Engineer: What surface does this nanobody cover?

Analyst: A mostly helical patch on a response regulator from an Anaerolineae bacterium, where leucines and a methionine lie among charged side chains. All structures and outcomes here are computed predictions, untested by experiment.

Engineer: Both chains are numbered sequentially, with no antibody numbering scheme.

Target: MRTYIVTDQPQLQSAIQFLLDHQPHFSVVDSIDQKNFILPQIEAAPPELILLDWDMLGQATIELLEMLSLLEEQPKVLVFSLRPEVERVALQAGANVFICKSDSPEKLVKVLRKLIEPEIQP

Starting nanobody: DVQLVESGGGLVQPGGSLRLSCAASESISDDDTMAWYRQGPGEQRELVAVIWGSGTPKYADSVKGRFTISRDNAKNMVYLLMSNLRPEDTAVYYCNRPLDGPWGQGTQVTVSS

Folding the sequences together gives this model.
């Protein structure tokens, strides 16, 4: 699953990168740390998964999720934040899953595996 | 800040057409994604159409086949051609650069029943 990491926190980007490098089925193919590069990069090389830092974009996260909903092949989106109260808003706006930044790395892996349930329920 | 000024709204009968214009106060990067939004009475603002930096357009399901977004980068203009208008298209229409920038005042489109 081709994965983008979108965060302006370099230590968090590195931690997520390291974690995903040790997981099958995920390949981090880009990391975006500036708001104005997000949409151009998504158009140029569409990902299958986006790990999206709400605390980087704030309310603009909702606009990004709405833009992604117009794609023919929509990426799956995991939103993460220090603020657990953001979960409801993120999911209502179209995020597939949410995780709090204070949650354990094992929880992130568990949530990510749910996104890639490769076999099909009819 | 880049300011975006919407124009071209008005009163139109069902089935009619309008062309909305969006003028930027400064140069917009050719790679910038631009979008039209609308907000009906008592409603949340919703995305209507987007044009990516490549020129590729995308539309909300509610307007697909009736609306056309386009851009003229040489003139710093974005357009929304609205056809076969319906009363539910009545709204204030806004042009914006997604993820960035303040909202303008918009342009009112009213489709009389």
């Amino acid at each position: 699953m081709r994965t983008y990491i979108v965060t302006d926190q370099p230590q968090l980007q590195s931690a997520i990168q390291f974690l995903l490098d040790h997981q099958p089925h995920f390949s981090v193919v880009d990391s975006i740390d500036q708001k104005n590069f997000i949409l151009p990069q998504i158009e140029a090389a569409p990902p299958e998964l986006i790990l999206l830092d709400w605390d980087m974009l704030g309310q603009a996260t909702i606009e990004l999720l709405e833009m992604l909903s117009l794609l023919e092949e929509q990426p799956k989106v995991l939103v993460f934040s220090l603020r657990p109260e953001v979960e409801r808003v993120a999911l209502q706006a179209g995020a597939n899953v949410f995780i709090c930044k204070s949650d354990s790395p094992e929880k992130l892996v568990k949530v990510l595996r749910k996104l890639i349930e490769p076999e099909i329920q009819p | 800040d880049v300011q975006l000024v919407e124009s071209g709204g008005g009163l139109v009968q069902p089935g009619g057409s309008l062309r909305l214009s969006c003028a930027a106060s400064e140069s917009i990067s050719d790679d910038d994604t631009m979008a039209w939004y609308r907000q009906g009475p008592g409603e949340q603002r919703e995305l209507v159409a987007v044009i990516w930096g490549s020129g590729t357009p995308k539309y909300a399901d509610s307007v697909k086949g009736r609306f056309t977004i386009s851009r003229d980068n040489a003139k710093n203009m974005v357009y929304l051609l609205m056809s076969n208008l319906r009363p539910e298209d009545t709204a204030v229409y806004y042009c914006n650069r997604p993820l960035d920038g303040p909202w303008g005042q918009g342009t009112q489109v009213t489709v009389s029943s």

Round one is L99D, in CDR3. What does the binder's Leu99 touch?

Analyst: It nestles among the target's Lys35, Ile38, Leu39, Ala60, Glu63 and Leu64, with backbone hydrogen bonds to Lys35 and Glu63. The variant ranks far lower and has no reliable pose. Burying a carboxylate in a greasy pocket beside a glutamate is probably too costly.

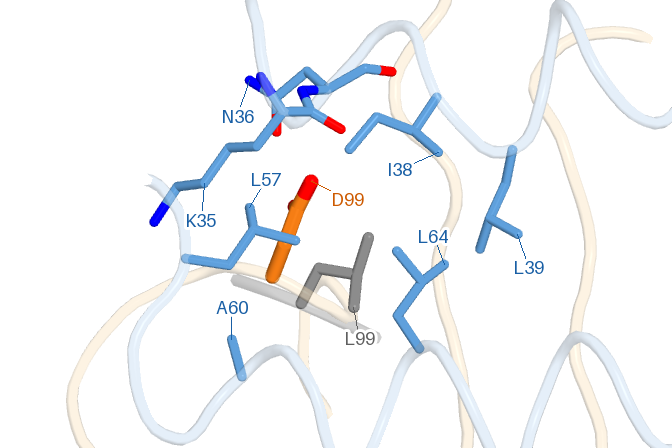
L99D near the target's Ile38, Leu39 and Leu64, with the old side chain gray, the new one orange and target residues blue. Dashes in these pictures mark polar contacts in a single prediction; the description keeps to bonds found in a majority of the models.

Engineer: Round two returns to the start with W52K/L99Q. What about the binder's Trp52?

Analyst: From CDR2 it rests on the target's Leu39, Glu43, Met67 and Leu71, while Leu99 fills its pocket. The predicted effect is strongly negative, and no dependable complex forms. Both swaps make hydrophobic contacts polar, so either could be responsible.

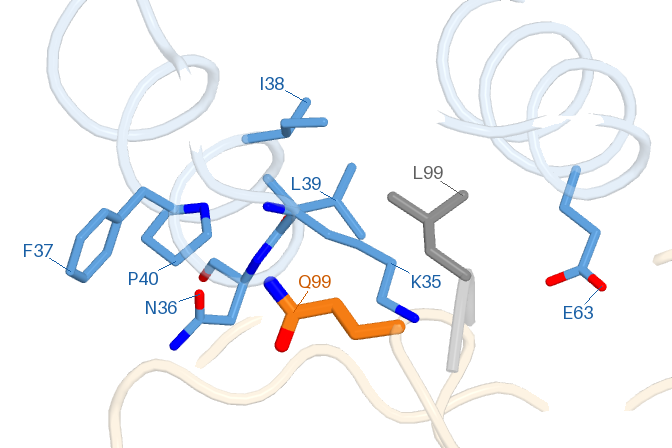
L99Q, laid onto the earlier pose, near the target's Lys35, Ile38 and Leu39.

Engineer: And W52Y/G53I in round three?

Analyst: These replace that same tryptophan and the binder's Gly53, which only grazes the target's Glu43. The pair ranks lower. Tyr52 keeps only Glu43, Ile53 meets the target's Pro40, and the binder's Lys58 loses its salt bridge to the target's Glu72. Lost hydrophobic coverage may matter, as may replacing a flexible glycine.

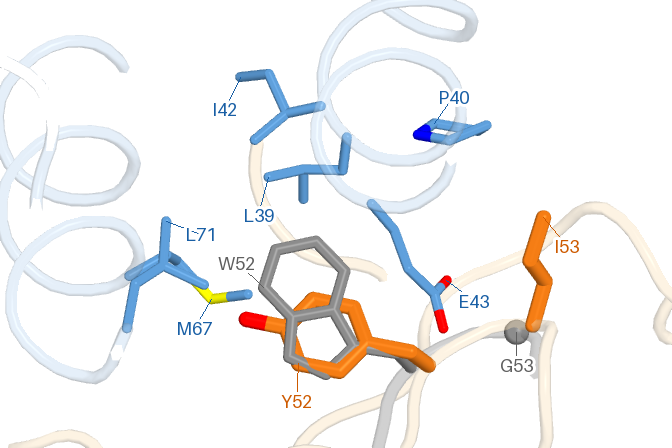
W52Y/G53I beside the target's Leu39, Pro40, Glu43 and Met67.

Engineer: Round four is W52A alone.

Analyst: That removes the ring lying across the target's Leu39, Glu43, Met67 and Leu71, and predicted affinity is lower. Ala52 reaches only Glu43. The binder's Val50 picks up the target's Leu70, but the Glu72 salt bridge goes again. A methyl group seems too small to cover this surface.

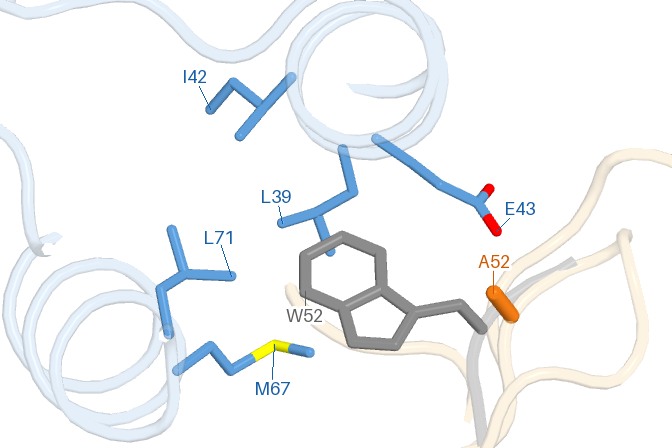
W52A facing the target's Leu39, Glu43, Met67 and Leu71.

Engineer: What does S54V/Y59R do in round five?

Analyst: The binder's Ser54 hydrogen bonds to the target's Glu43 through side chain and backbone, while its Tyr59 skims the target's Leu70. The result is inferior by the score. Val54 hardly meets Glu43, Arg59 stays peripheral, and the binder's Lys58 slips off Leu70. The missing hydroxyl is a plausible cause, though it isn't isolated.

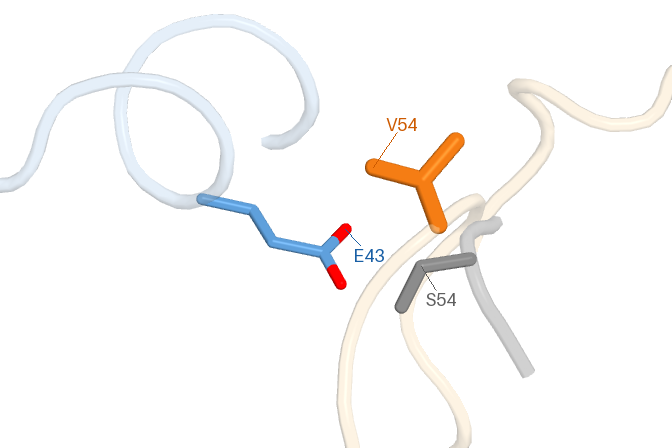
S54V next to the target's Glu43.

Engineer: Round six combines W52R/S54D/L99S.

Analyst: That changes the binder's tryptophan over the target's Met67, its serine bonded to Glu43 and its pocket leucine. It is predicted to weaken binding greatly, with no credible pose. An aspartate could repel Glu43 and a serine would underfill the pocket, but the causes can't be separated.

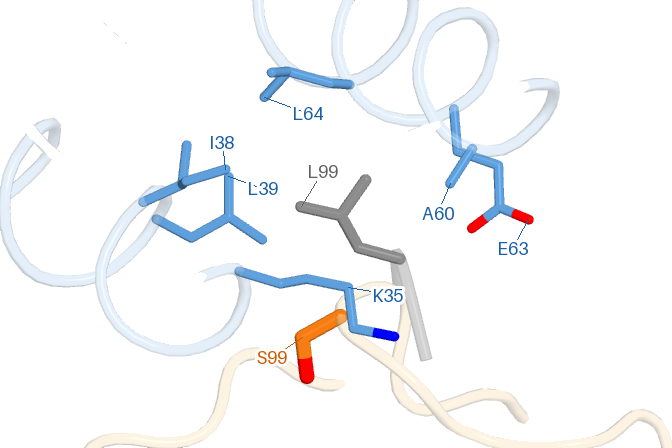
L99S, laid onto the earlier pose, among the target's Ile38, Leu39, Ala60 and Leu64.

Engineer: Round seven, P98F?

Analyst: The binder's Pro98, in CDR3, touches the target's Met67. With phenylalanine, the design ranks lower. The ring reaches the target's Leu39, Glu63 and Leu64 as well as Met67, but the binder's Leu99 loses Leu39, and the Glu72 salt bridge disappears. The ring probably crowds its neighbour despite its own added contacts.

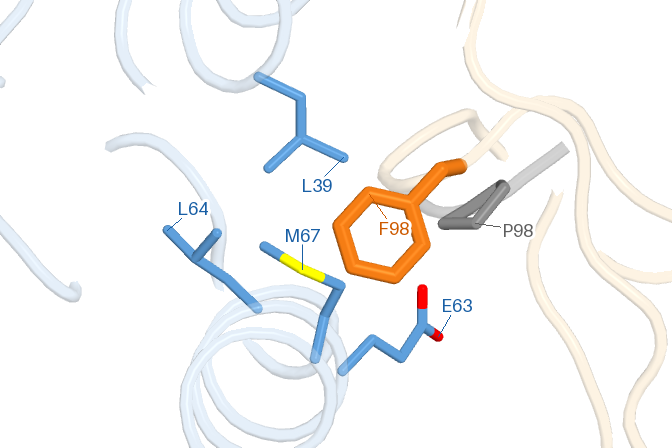
P98F against the target's Leu39, Glu63, Leu64 and Met67.

Engineer: What about S54Y/K58I/L99S in round eight?

Analyst: The binder's Ser54 bonds to the target's Glu43, Lys58 lies on Leu70 and pairs with Glu72, and Leu99 occupies the pocket. Predicted affinity is far lower, and the placement is too uncertain to read contacts. Losing the leucine could be enough, although the other swaps may contribute.

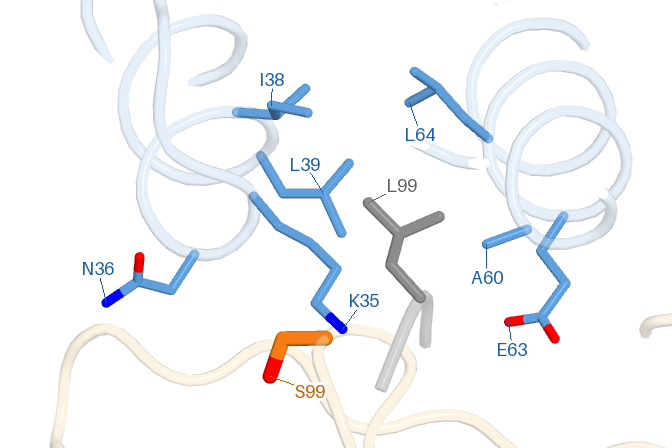
L99S, laid onto the earlier pose, near the target's Lys35, Leu39 and Glu63.

Engineer: Round nine is P98I.

Analyst: Again this replaces the proline on the target's Met67. The predicted effect is positive, making this the running best. Ile98 spans the target's Leu39 and Met67. The binder's Asp31 gains the target's Pro40 and Val50 gains Leu70, while Leu47 loses Met67 and Leu99 packs less against Glu63. An aliphatic side chain seems to fit where the ring was too bulky.

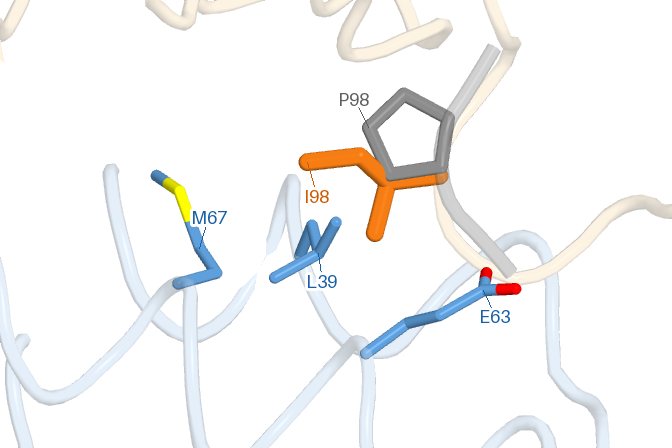
P98I beside the target's Leu39, Glu63 and Met67.

Engineer: Keeping Ile98, round ten tries D31A.

Analyst: The binder's Asp31, in CDR1, leans on the target's Pro40. The ranking is essentially unchanged, so the swap isn't kept. Ala31 only brushes Pro40, suggesting that this contact contributes little.

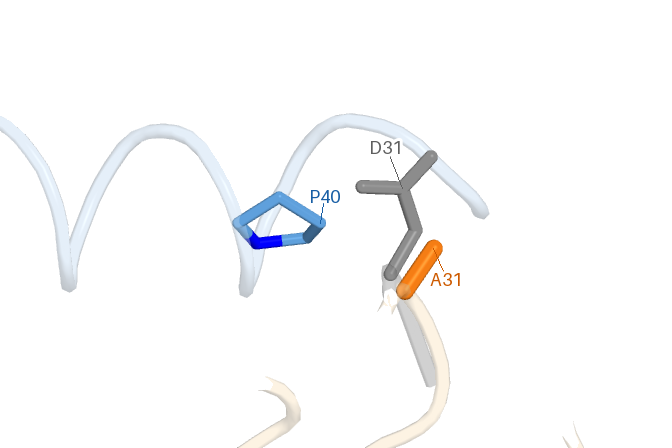
D31A near the target's Pro40.

Engineer: And I98L/L99G/D100Y in round eleven?

Analyst: The binder's Ile98 covers the target's Leu39 and Met67, Leu99 sits in its pocket, and Asp100 now only grazes Lys35 and Glu63. This variant falls far below the running best by the score and lacks a trustworthy pose. Glycine would empty the pocket and loosen the loop, which could mask whatever the other swaps do.

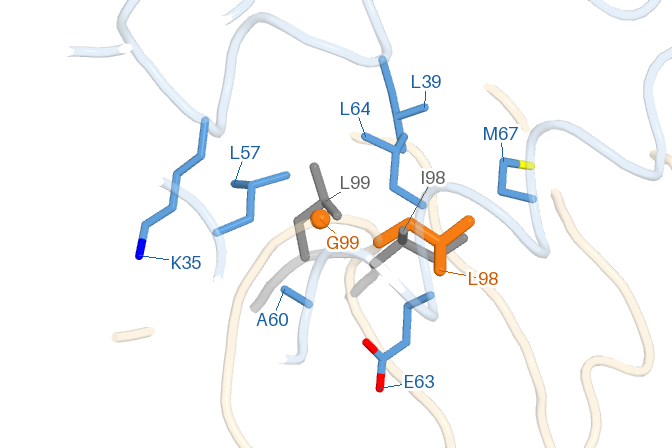
I98L/L99G near the target's Leu39, Ala60, Leu64 and Met67.

Engineer: Round twelve brings W52F/N96H.

Analyst: The binder's Trp52 currently contacts the target's Leu39, Glu43 and Met67, and Asn96 in CDR3 scarcely reaches Glu63. The pair is predicted to strengthen binding and becomes the running best. Phe52 holds Glu43 and Met67, and His96 hydrogen bonds to Glu63. The binder's Leu47 regains Met67, though Asp31 leaves Pro40 and Leu99 loses its backbone bond to Lys35. The histidine's bond may help while a ring preserves packing, but neither swap can take sole credit.

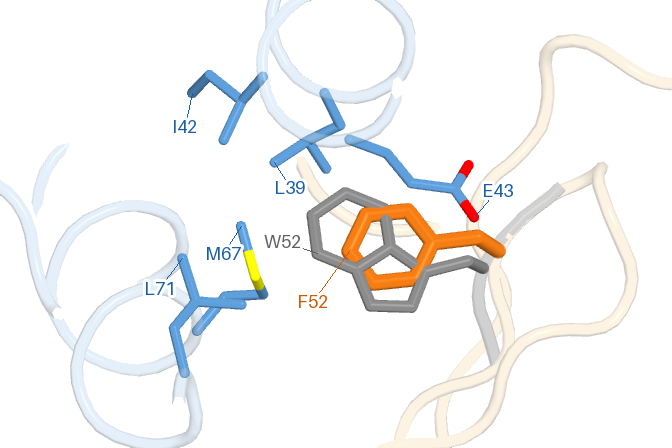
W52F near the target's Leu39, Glu43 and Met67.

Engineer: From that design, round thirteen is T33V/F52R/K58H.

Analyst: The binder's Thr33 touches the target's Leu39, Phe52 lies on Glu43 and Met67, and Lys58 on Leu70. The trio ranks much lower. Val33 keeps Leu39, His58 shifts to Leu71, and Arg52 forms a salt bridge with Glu43. The binder's Leu99 recovers its Lys35 bond, but Ser54 and Thr56 lose hydrogen bonds to Glu43, and both Arg52 and Ile98 are off Met67. The salt bridge may displace more than it supplies.

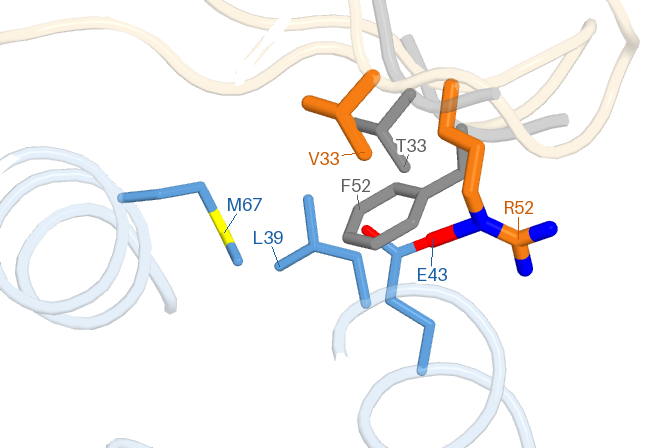
T33V/F52R by the target's Leu39, Glu43 and Met67.

Engineer: What does F52K do alone, in round fourteen?

Analyst: It takes the same ring off the target's Glu43 and Met67, and the predicted effect is strongly negative. Lys52 pairs with Glu43 and touches Pro40, abandoning Met67. Again the binder's Leu99 regains its Lys35 bond while Ser54 and Thr56 lose theirs to Glu43. A cation here apparently competes with those hydroxyls and leaves the methionine less covered.

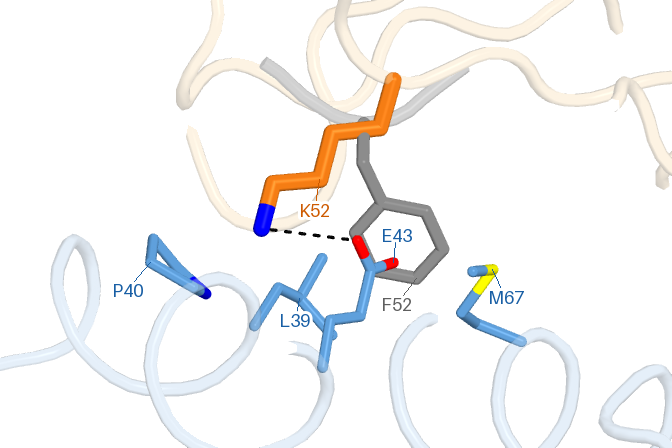
F52K near the target's Pro40, Glu43 and Met67.

Engineer: Round fifteen is F52I/I98L.

Analyst: Both binder residues touch the target's Met67, with Phe52 also on Glu43 and Ile98 on Leu39. Predicted affinity drops. Ile52 contacts Leu39, Pro40, Glu43 and Met67, while Leu98 keeps only Met67. The binder's Leu99 gains packing on Glu63, but Val50 loses Leu70 and Ser54 its Glu43 bond. Perhaps a flat ring positions CDR2 better, though either swap could be responsible.

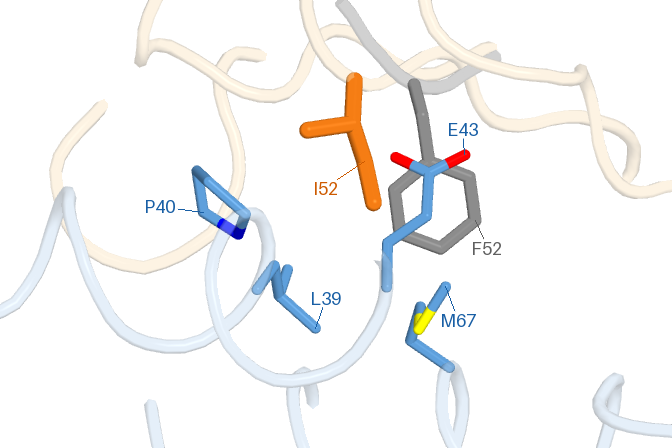
F52I beside the target's Leu39, Pro40, Glu43 and Met67.

Engineer: And D31I/I98L/D100Y in round sixteen?

Analyst: The binder's Asp31 is at the fringe of the target's Asn36 and Pro40, Ile98 spans Leu39 and Met67, and Asp100 skims Lys35 and Glu63. This combination is superior by the score and takes over as the running best. Ile31 packs against Asn36, and Leu98 holds both Leu39 and Met67. Tyr100 lies along Lys35 and hydrogen bonds to the Asn36 backbone, while the binder's Leu99 regains its packing and backbone bond with Lys35. The gain plausibly comes from covering this edge, though no swap is isolated. Leu98 and Tyr100 also appeared in round eleven, which points to the glycine as the likely trouble there.

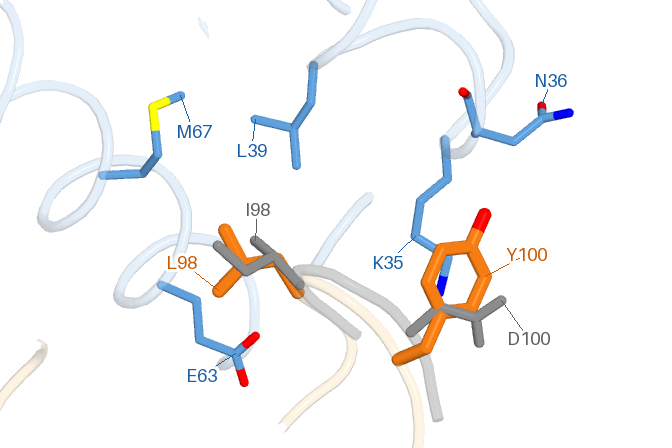
I98L/D100Y near the target's Lys35, Asn36, Leu39 and Met67.

Engineer: Building on that, round seventeen is I31Y/K58V.

Analyst: The binder's Ile31 rests on the target's Asn36, and Lys58 on Leu70 and Leu71. The predicted effect is about neutral, so the running best stands. Tyr31 moves to Pro40, Val58 keeps both leucines, and the binder's Val50 loses Leu70. The lysine's charge seems dispensable in this setting.

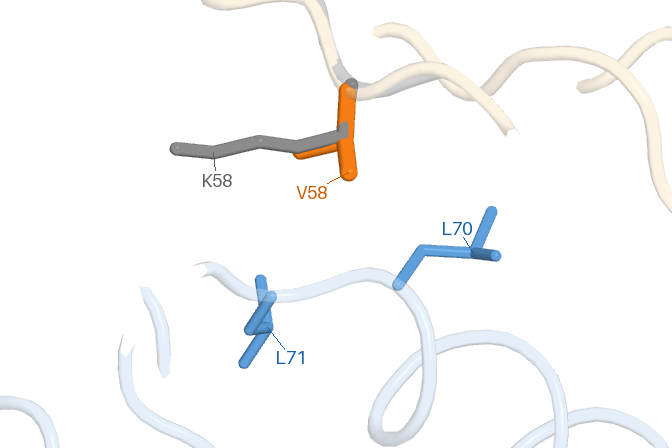
K58V against the target's Leu70 and Leu71.

Engineer: Which design is best overall?

Analyst: The one from round sixteen, carrying D31I/W52F/N96H/P98L/D100Y relative to the start. It ranks far higher than the starting nanobody, with a confidently predicted interface.

Final nanobody: DVQLVESGGGLVQPGGSLRLSCAASESISDIDTMAWYRQGPGEQRELVAVIFGSGTPKYADSVKGRFTISRDNAKNMVYLLMSNLRPEDTAVYYCHRLLYGPWGQGTQVTVSS

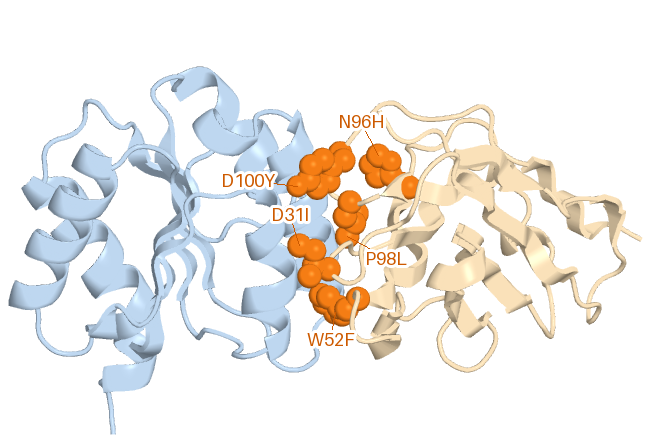
The final complex, with the target pale blue, the binder pale orange and side chains that differ from the start as orange spheres.

Engineer: So what does this target want from a binder?

Analyst: The predictions favor hydrophobic cover for the target's Leu39 and Met67, bordered by hydrogen bonds. On the binder, that means leucine at 99 in the pocket by the target's Ala60 and Leu64, isoleucine or leucine at 98, and a nonpolar ring at 52, phenylalanine in the best design. The binder's Ser54 and Thr56 bond to the target's Glu43, and its Leu47, Val50 and Lys58 cover Leu70. His96 facing the target's Glu63 and Tyr100 along Lys35 belong to favored combinations, without individual proof. Binder position 31 looks tolerant, and 58 may need only nonpolar packing.

The predictions disfavor small or polar residues at binder position 99, phenylalanine at 98, and alanine or a positive charge at 52, even when that charge makes a salt bridge to the target's Glu43.